The starting design was an antibody Fv that sat against a helical face of its target, a DUF2383 domain-containing protein from Eubacteriales.

Target sequence: MMYNDEEMLNFVYQNTEMGLEGISHLVERLEPEAHGFNGALHAQQKEYHSLLHACEDMLDERNVQIQPVSAMAKASSHVMASAKTMVDRSPEKMAEMMAQGNAMGIIKATQHLKAYDGQDERVRDIANKLLETEKANFNEMLKFL

Starting design: VH: QVQLLESGAELARPGASVKLSCKASGYTSTSYSMQWVRQRPGQGLEWIGAIGFSDGITRYSQKFKGKATLTADTSSSTASMQLSSLASEDSAVYYCARERFYRMYWGQGTSVTVSS VL: DIQMTQSPSSLSASLGGKVTITCKANQDIHDKVAWYQHKPGKGPRLLIYYASLLLSGISSRFSGSGSGRDYSFSISNLEPEDAATYYCLQDYSTPLTFGGGTKLEIK

Predicted structure:
Amino acid sequence: MMYNDEEMLNFVYQNTEMGLEGISHLVERLEPEAHGFNGALHAQQKEYHSLLHACEDMLDERNVQIQPVSAMAKASSHVMASAKTMVDRSPEKMAEMMAQGNAMGIIKATQHLKAYDGQDERVRDIANKLLETEKANFNEMLKFL
Amino acid sequence: QVQLLESGAELARPGASVKLSCKASGYTSTSYSMQWVRQRPGQGLEWIGAIGFSDGITRYSQKFKGKATLTADTSSSTASMQLSSLASEDSAVYYCARERFYRMYWGQGTSVTVSS
Amino acid sequence: DIQMTQSPSSLSASLGGKVTITCKANQDIHDKVAWYQHKPGKGPRLLIYYASLLLSGISSRFSGSGSGRDYSFSISNLEPEDAATYYCLQDYSTPLTFGGGTKLEIK
Repeated sequence: MMYNDEEMLNFVYQNTEMGLEGISHLVERLEPEAHGFNGALHAQQKEYHSLLHACEDMLDERNVQIQPVSAMAKASSHVMASAKTMVDRSPEKMAEMMAQGNAMGIIKATQHLKAYDGQDERVRDIANKLLETEKANFNEMLKFL
Repeated sequence: QVQLLESGAELARPGASVKLSCKASGYTSTSYSMQWVRQRPGQGLEWIGAIGFSDGITRYSQKFKGKATLTADTSSSTASMQLSSLASEDSAVYYCARERFYRMYWGQGTSVTVSS
Repeated sequence: DIQMTQSPSSLSASLGGKVTITCKANQDIHDKVAWYQHKPGKGPRLLIYYASLLLSGISSRFSGSGSGRDYSFSISNLEPEDAATYYCLQDYSTPLTFGGGTKLEIK
């Protein structure tokens, strides 16, 4: 299966939007700490906002309506659902949840990039940026397990 | 491409009510909030409140509780603000702004003039 | 409520120069600050969001920086069209609050 520019943009948007929903729920539940986890989570939130807005801008240029969250995005919804109902608010538990989502994002981004045949270099660049961001964030979260 | 179309200028007497509308058009999905801001002559920007289109949840600045009432009609992509019990200090330019994930796109502004 | 103290309130500068405007929050707002340009008769125009992220299509002459409670906005290589009032806005928590504004005049 091959993905064109618009399908790739929708993937990056949906993956990032699901991640942001989960991060926002975790940020709401942060407690004071001295270990740097809160800063790392806020930094990831900023990175995903940047990706989301870049996708929105490219979709707007193309007059493409953003697709609803697909079944393909449901694995990311596990992190969001867990964040909404979590009882353990420790940095360790939050880092575990984030790392699981990052790992799924790495897998999905890799699969999409391998199946991508679009012509817009900017679309390939943003998809690669997502993959690199997921990898970096995964490794950052491992520090807090 | 998202555009905000605000209702036209309003002239009102003290004690009256006015209803301002703001219609979003373009190829947008879905979850955003509409923010309302005013600017009185010679003053800075003042946040009035916000309404989420997907959930209908409203938030108001304490100053504007009882003064402003926010509503949204998802089917027409139109948000409205009713200003009640108008007084001269309510004369201002009123803006709507579509907000999602820390970016706001503003309308042109609607002038409201309250005079006796 | 979060208070945004913006300074200076007015500023005059020459073409080709550089200006810097600051906003200080009374608590940590985690980079949730935006900078807007406002000209009479128009709606405010977003330039910088999330403290330092330049909106697509906006000149790189505009920049933002800072963290925690202290944020700065700069315009380099000033052009006549930069004459406007500039506002910071915090979007960390409701009620959303603006700085008092900085009126920039170009000599």

Numbering is sequential along each chain. Antibody residues are marked VH or VL, and unmarked ones belong to the target.

CDR-H3 supplied a hydrophobic centre with charged edges. VH Phe101 rested on Leu20, His49 and Leu52, while VH Arg100 paired with Glu17 and Glu56, and VH Arg103 with Glu56 and Asp57. The light chain followed the helix from His42 to His53, with VL Tyr50 lying across Lys46 and His49. All structures and outcomes here were computed, not measured.

## Mutant 1: CDR-H1 and VH Arg103

Changing VH tyrosine 27 to glutamine, VH serine 29 to arginine and VH arginine 103 to glycine made the modelled interaction far weaker than in the starting design. No reliable pose emerged. Glycine could not reproduce the arginine's salt bridges or its hold on His53, a plausible cost, though the ring resting on Asn63 was removed too.

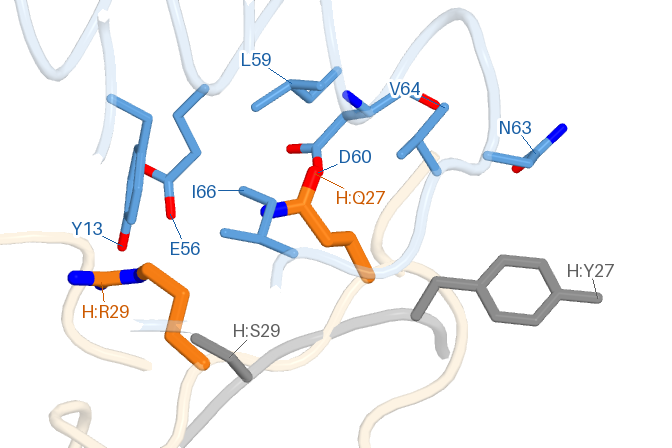
VH serine 29 to arginine and VH tyrosine 27 to glutamine, with old side chains gray, new ones orange, and target residues, including Asn63 and Ile66, blue. Only one of the repeated predictions is pictured each time, with dashes for its possible hydrogen bonds; a bond that most other predictions lack is treated as absent in the text.

## Mutant 2: Two tyrosines and an arginine

VH tyrosine 27 to serine, VH arginine 100 to isoleucine and VL tyrosine 50 to glutamine together ranked far worse. The antibody's placement became uncertain. Isoleucine had no charge to offer Glu17 and Glu56, and glutamine no ring to lay across Lys46 and His49, so either may have contributed.

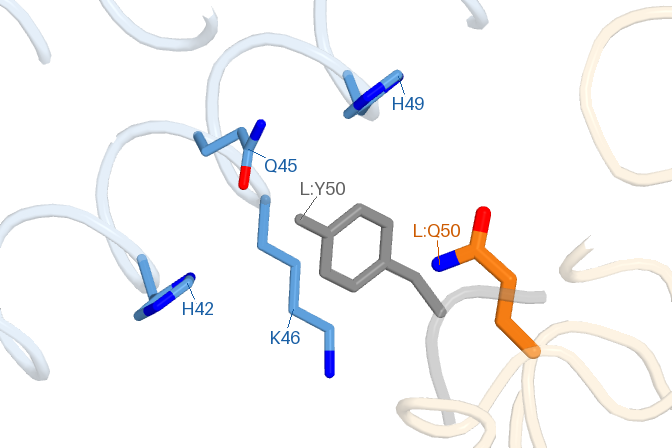
VL tyrosine 50 to glutamine, beside Gln45, Lys46 and His49.

## Mutant 3: CDR-H1 and CDR-L3

With VH serine 29 to threonine, VH serine 31 to aspartate and VL tyrosine 92 to phenylalanine, the design ranked better and became the current lead. VH Asp31 formed a salt bridge with Lys74, despite nearby Glu17 and Glu21. VL Phe92 brushed His42, and VH Thr29 had no lasting contact.

The pose also shifted. VL Ser56 gained hydrogen bonds to His53 and Asp57, while CDR-H3 lost its hydrogen bonds to His53 and the bridge from VH Arg100 to Glu56. The gain may reflect the new charge pair, the repositioning or both.

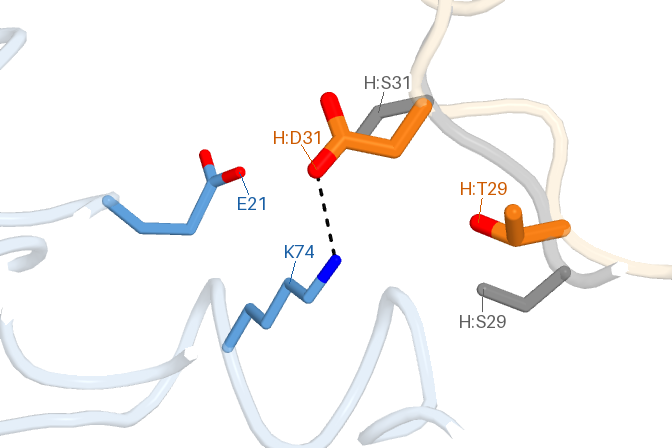
VH serine 31 to aspartate and VH serine 29 to threonine near Glu21 and Lys74, with the old binder overlaid on the new pose.

## Mutant 4: Serine, proline and tyrosine

Reverting VH aspartate 31 to serine, alongside VL tyrosine 49 to proline and VL leucine 54 to tyrosine, was expected to hurt badly. The Lys74 bridge disappeared, as did the framework tyrosine's packing and hydrogen bond with His53. VL Tyr54 found no stable partner. New contacts from VH Phe101 to Glu17 and Glu21 apparently could not compensate.

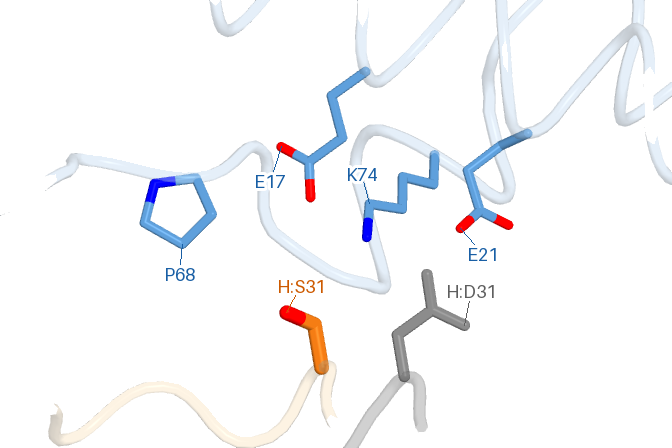
VH aspartate 31 to serine, with Glu17, Glu21 and Lys74.

## Mutant 5: Lysine in CDR-H3

The mutant combining VH glycine 26 to threonine, VH arginine 100 to lysine and VL leucine 54 to asparagine was inferior by the score. Lysine kept the Glu17 salt bridge, and the other two positions had little or no contact before or after. The contacts did not explain the drop.

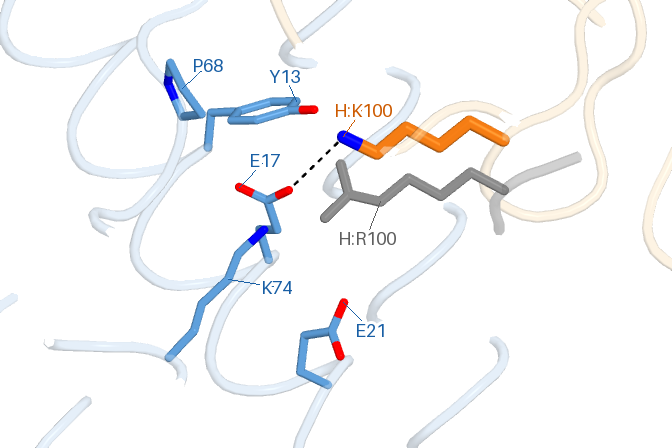
VH arginine 100 to lysine, near Glu17, Glu21 and Lys74.

## Mutant 6: Neighbours in CDR-H3

The modelled interaction got much weaker with VH tyrosine 102 to valine, VH arginine 103 to asparagine and VL serine 56 to threonine. There was no dependable pose to inspect, but losing the ring against His49 and the charge facing Glu56 seemed likelier causes than exchanging one small hydroxyl side chain for another.

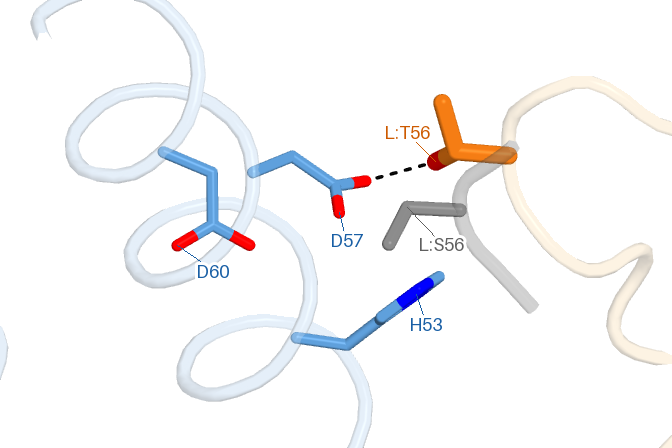
VL serine 56 to threonine, with His53, Asp57 and Asp60.

## Mutant 7: Lysine with different partners

VH arginine 100 to lysine, now joined by VL leucine 54 to alanine and VL serine 56 to threonine, ranked worse. The Glu17 bridge survived, VL Thr56 still bonded to Asp57, and VL Ala54 took over the backbone hydrogen bond to His53. With so little lost, the two lysine mutants hinted that arginine's broader charged group suited this site better.

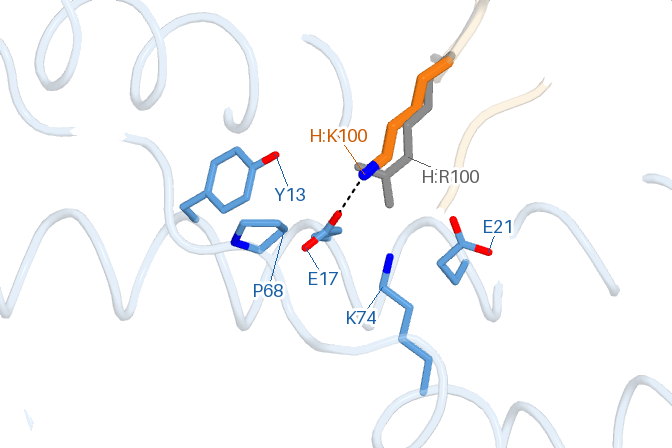
VH arginine 100 to lysine, among Tyr13, Glu17 and Lys74.

## Mutant 8: Histidines in and out

Changing VH glycine 26 to histidine, VH arginine 100 to histidine and VL histidine 30 to leucine was expected to hurt greatly. The complex could not be modelled with confidence. Histidine, shorter than arginine and mostly neutral, probably served Glu17 poorly, although the light-chain residue resting on His42 changed as well.

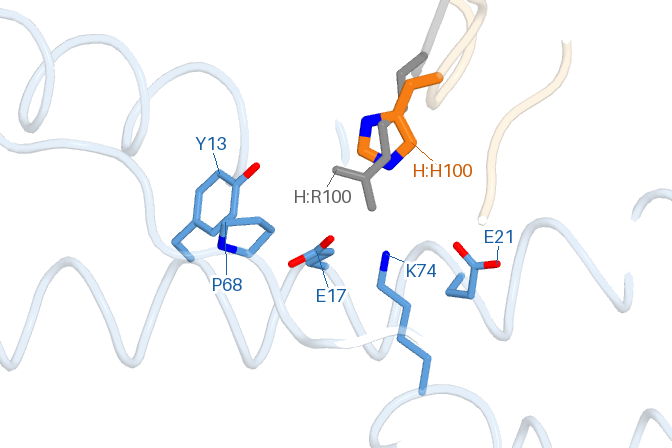
VH arginine 100 to histidine, near Glu17 and Glu21.

## Mutant 9: Asparagine and valine

Pairing VH aspartate 31 to asparagine with VL leucine 55 to valine gave a design far inferior by the score. Asparagine hydrogen-bonded to Glu17 but gave up the Lys74 bridge, and valine lost a faint contact with His53. As in mutant 4, the negative charge seemed worth its acidic neighbours, though neither mutant isolated it.

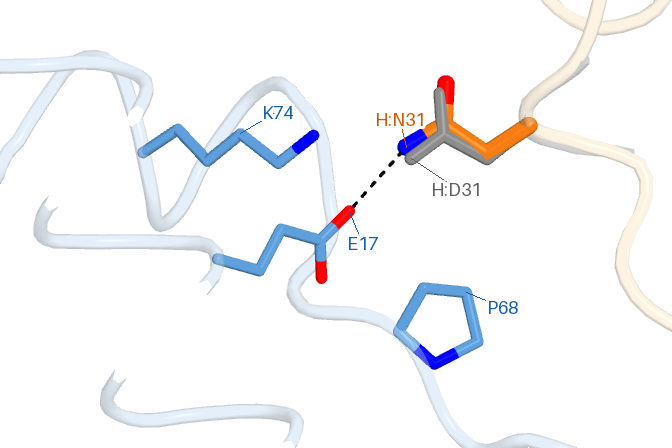
VH aspartate 31 to asparagine near Glu17 and Lys74, with the old binder superimposed on the new pose.

## Mutant 10: CDR-L1 and CDR-L2

VL histidine 30 to tyrosine and VL serine 52 to lysine made the modelled interaction stronger, and both joined the current lead. Tyrosine kept the packing against His42. Lysine replaced a hydrogen bond to Lys46 with a nearby like charge, ordinarily a penalty, and VL Tyr50 lost its hydrogen bonds.

The benefit may have come from elsewhere: VH Phe101 now leaned on Glu17, VH Tyr102 hydrogen-bonded to Gln45, and VL Leu53 traded contact with Ser50 for His53.

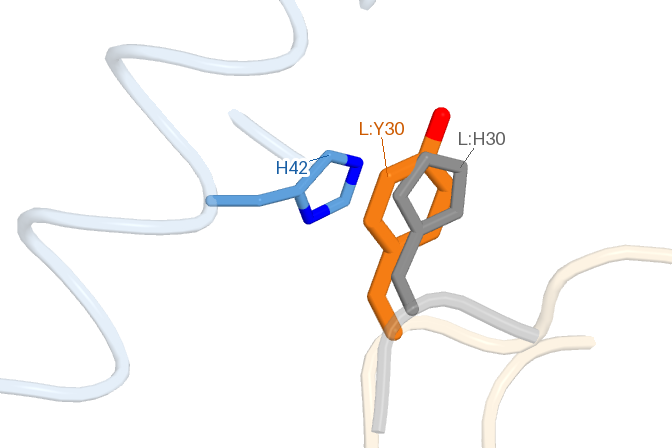
VL histidine 30 to tyrosine, beside His42.

## Mutant 11: Light-chain rings and CDR-H2

VH serine 54 to arginine, VL tyrosine 30 to phenylalanine and VL tyrosine 50 to glutamine ranked far worse than the current lead. The pose was unresolved. The serine had held no steady contact and phenylalanine preserved a ring for His42, so suspicion fell on the glutamine, shared with mutant 2.

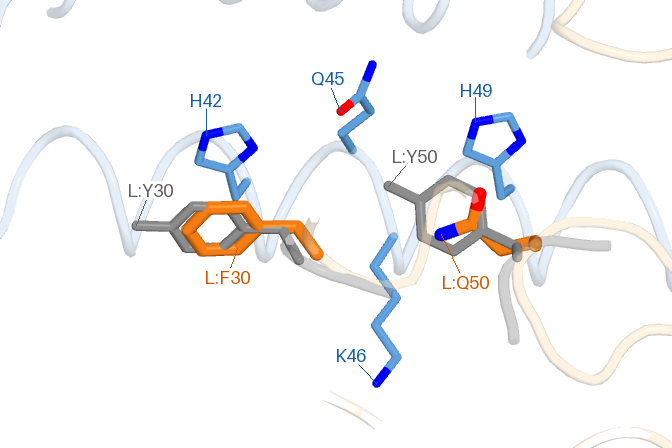
VL tyrosine 50 to glutamine and VL tyrosine 30 to phenylalanine, with His42, Lys46 and His49.

## Mutant 12: Redistributing aromatics

Together, VH phenylalanine 101 to alanine, VL tyrosine 50 to phenylalanine and VL leucine 55 to tryptophan were expected to hurt severely. No trustworthy placement resulted. VH Phe101 had covered Glu17, Leu20, Glu21, His49 and Leu52, a patch alanine's methyl group could hardly fill. The bulky tryptophan may also have interfered.

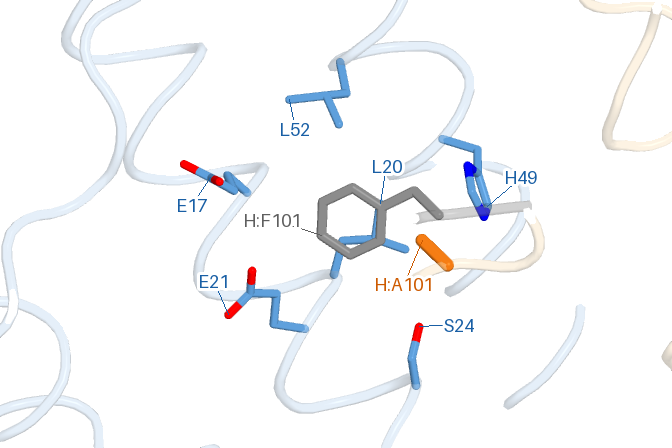
VH phenylalanine 101 to alanine, with Leu20, His49 and Leu52.

## Mutant 13: Phenylalanine, glycine and valine

The design with VH tyrosine 102 to phenylalanine, VH arginine 103 to glycine and VL leucine 54 to valine was far inferior by the score. It lacked a convincing pose, along with the hydroxyl that could bond to Gln45 and the charge that paired with Glu56. Glycine may also have loosened the loop.

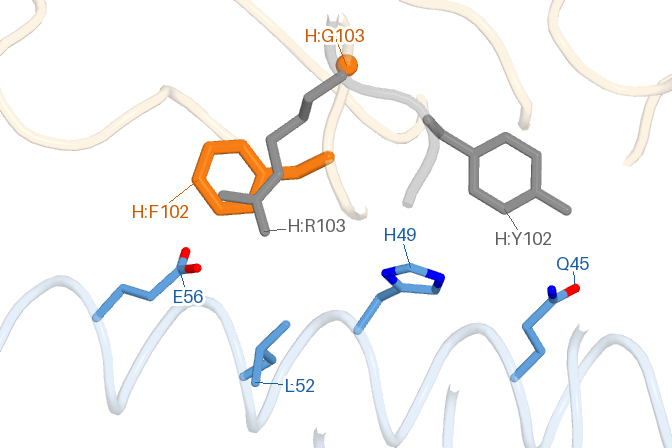
VH tyrosine 102 to phenylalanine and VH arginine 103 to glycine near Gln45 and Glu56, overlaid on the earlier design's pose.

## Mutant 14: A hydroxyl and two charges

The modelled interaction got far weaker after changing VH phenylalanine 101 to tyrosine, VL tyrosine 50 to lysine and VL leucine 53 to glutamate. All three original residues had nestled against His49. The new contacts could not be assigned reliably, but added polarity plausibly suited this closely packed region poorly.

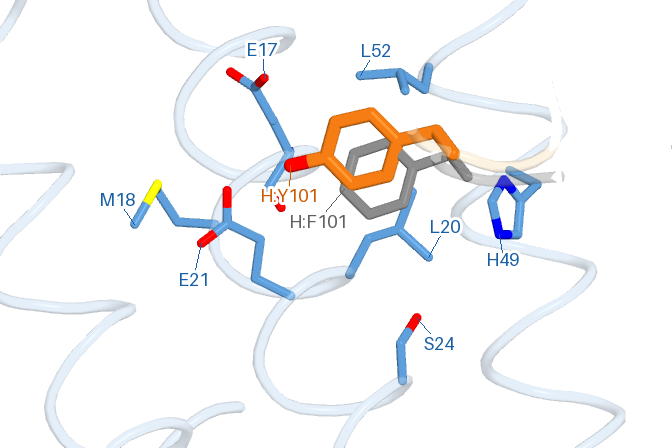
VH phenylalanine 101 to tyrosine near Leu20, His49 and Leu52, placed on the earlier design's pose.

## Mutant 15: An aspartate and two glutamines

VH serine 54 to aspartate, VL leucine 55 to glutamine and VL aspartate 91 to glutamine gave a design superior by the score, which became the current lead. None of these positions touched the target consistently, before or after. VH Asp31 no longer sat close to Glu17 and Glu21, perhaps easing repulsion, while VL Tyr49 lost its packing against His53. The cause appeared indirect and remained unclear.

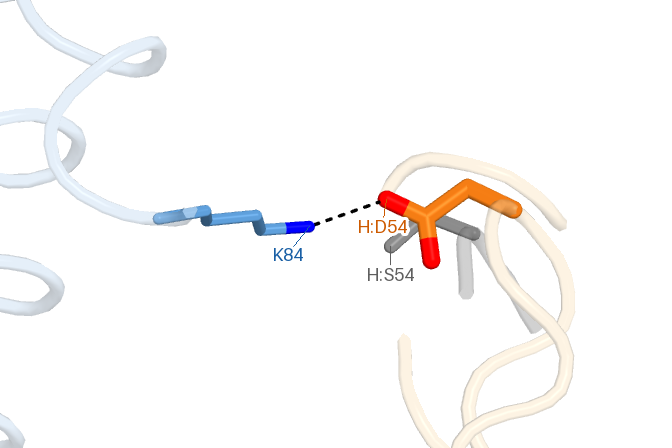
VH serine 54 to aspartate, shown with Lys84.

## Mutant 16: Along CDR-L2

Combining VL tyrosine 50 to phenylalanine, VL leucine 53 to alanine and VL serine 56 to arginine ranked far worse. Phenylalanine still covered Lys46 and His49, and arginine turned a hydrogen bond with Asp60 into a salt bridge. Alanine, however, no longer reached His49 or His53. That gap was the likeliest cost, although VH Asp31 also came close to Glu17 again.

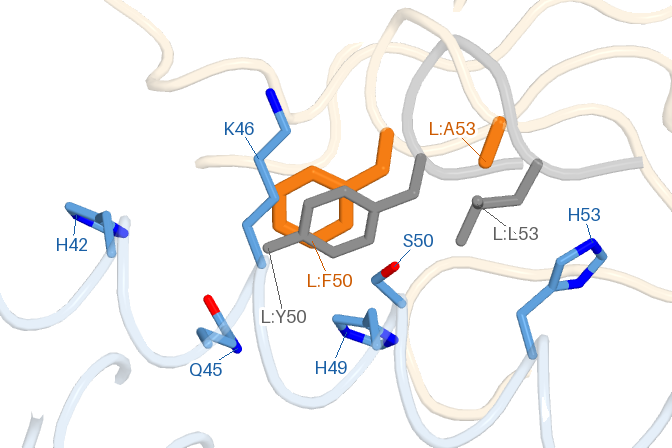
VL tyrosine 50 to phenylalanine and VL leucine 53 to alanine, with Lys46, His49 and His53.

## What the target wants

Mutant 15 was the best design overall and ranked far better than the start. It carried VH Thr29, VH Asp31, VH Asp54, VL Tyr30, VL Lys52, VL Gln55, VL Gln91 and VL Phe92.

Final design: VH: QVQLLESGAELARPGASVKLSCKASGYTTTDYSMQWVRQRPGQGLEWIGAIGFDDGITRYSQKFKGKATLTADTSSSTASMQLSSLASEDSAVYYCARERFYRMYWGQGTSVTVSS VL: DIQMTQSPSSLSASLGGKVTITCKANQDIYDKVAWYQHKPGKGPRLLIYYAKLLQSGISSRFSGSGSGRDYSFSISNLEPEDAATYYCLQQFSTPLTFGGGTKLEIK

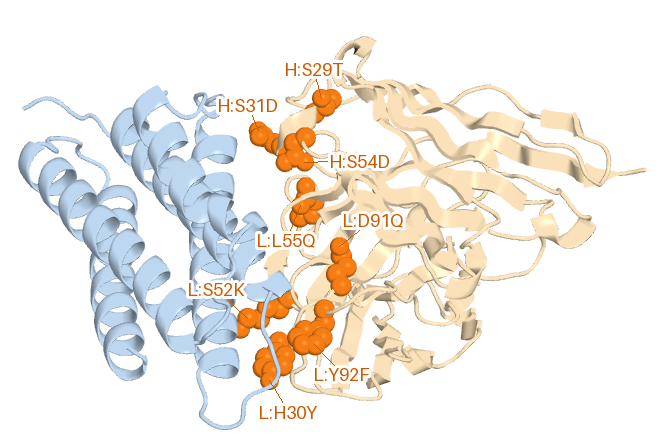
The final complex, with the target pale blue, the binder pale orange and side chains that differ from the start as orange spheres.

The predictions favored aromatic and hydrophobic cover around His49: VH Phe101 reaching Leu20 and Leu52, VH Tyr102 bonding to Gln45, a ring at VL position 50, and VL Leu53 extending to His53. Around that centre they favored complementary charges, with VH Arg100 facing Glu17 and Glu21, VH Arg103 facing Glu56, and VL Asp31 facing Lys46. In the best design, VL Tyr30 and VL Phe92 also set rings against His42, while VL Lys32, VL Tyr49 and VL Ser56 supplied hydrogen bonds along the helix.

The predictions disfavored mutants that shrank the central side chains or made them more polar, replaced either interface arginine, or neutralized VH Asp31. Because edits always came in groups, these preferences are inferences. Every predicted gain left CDR-H3's sequence intact and adjusted the loops around it.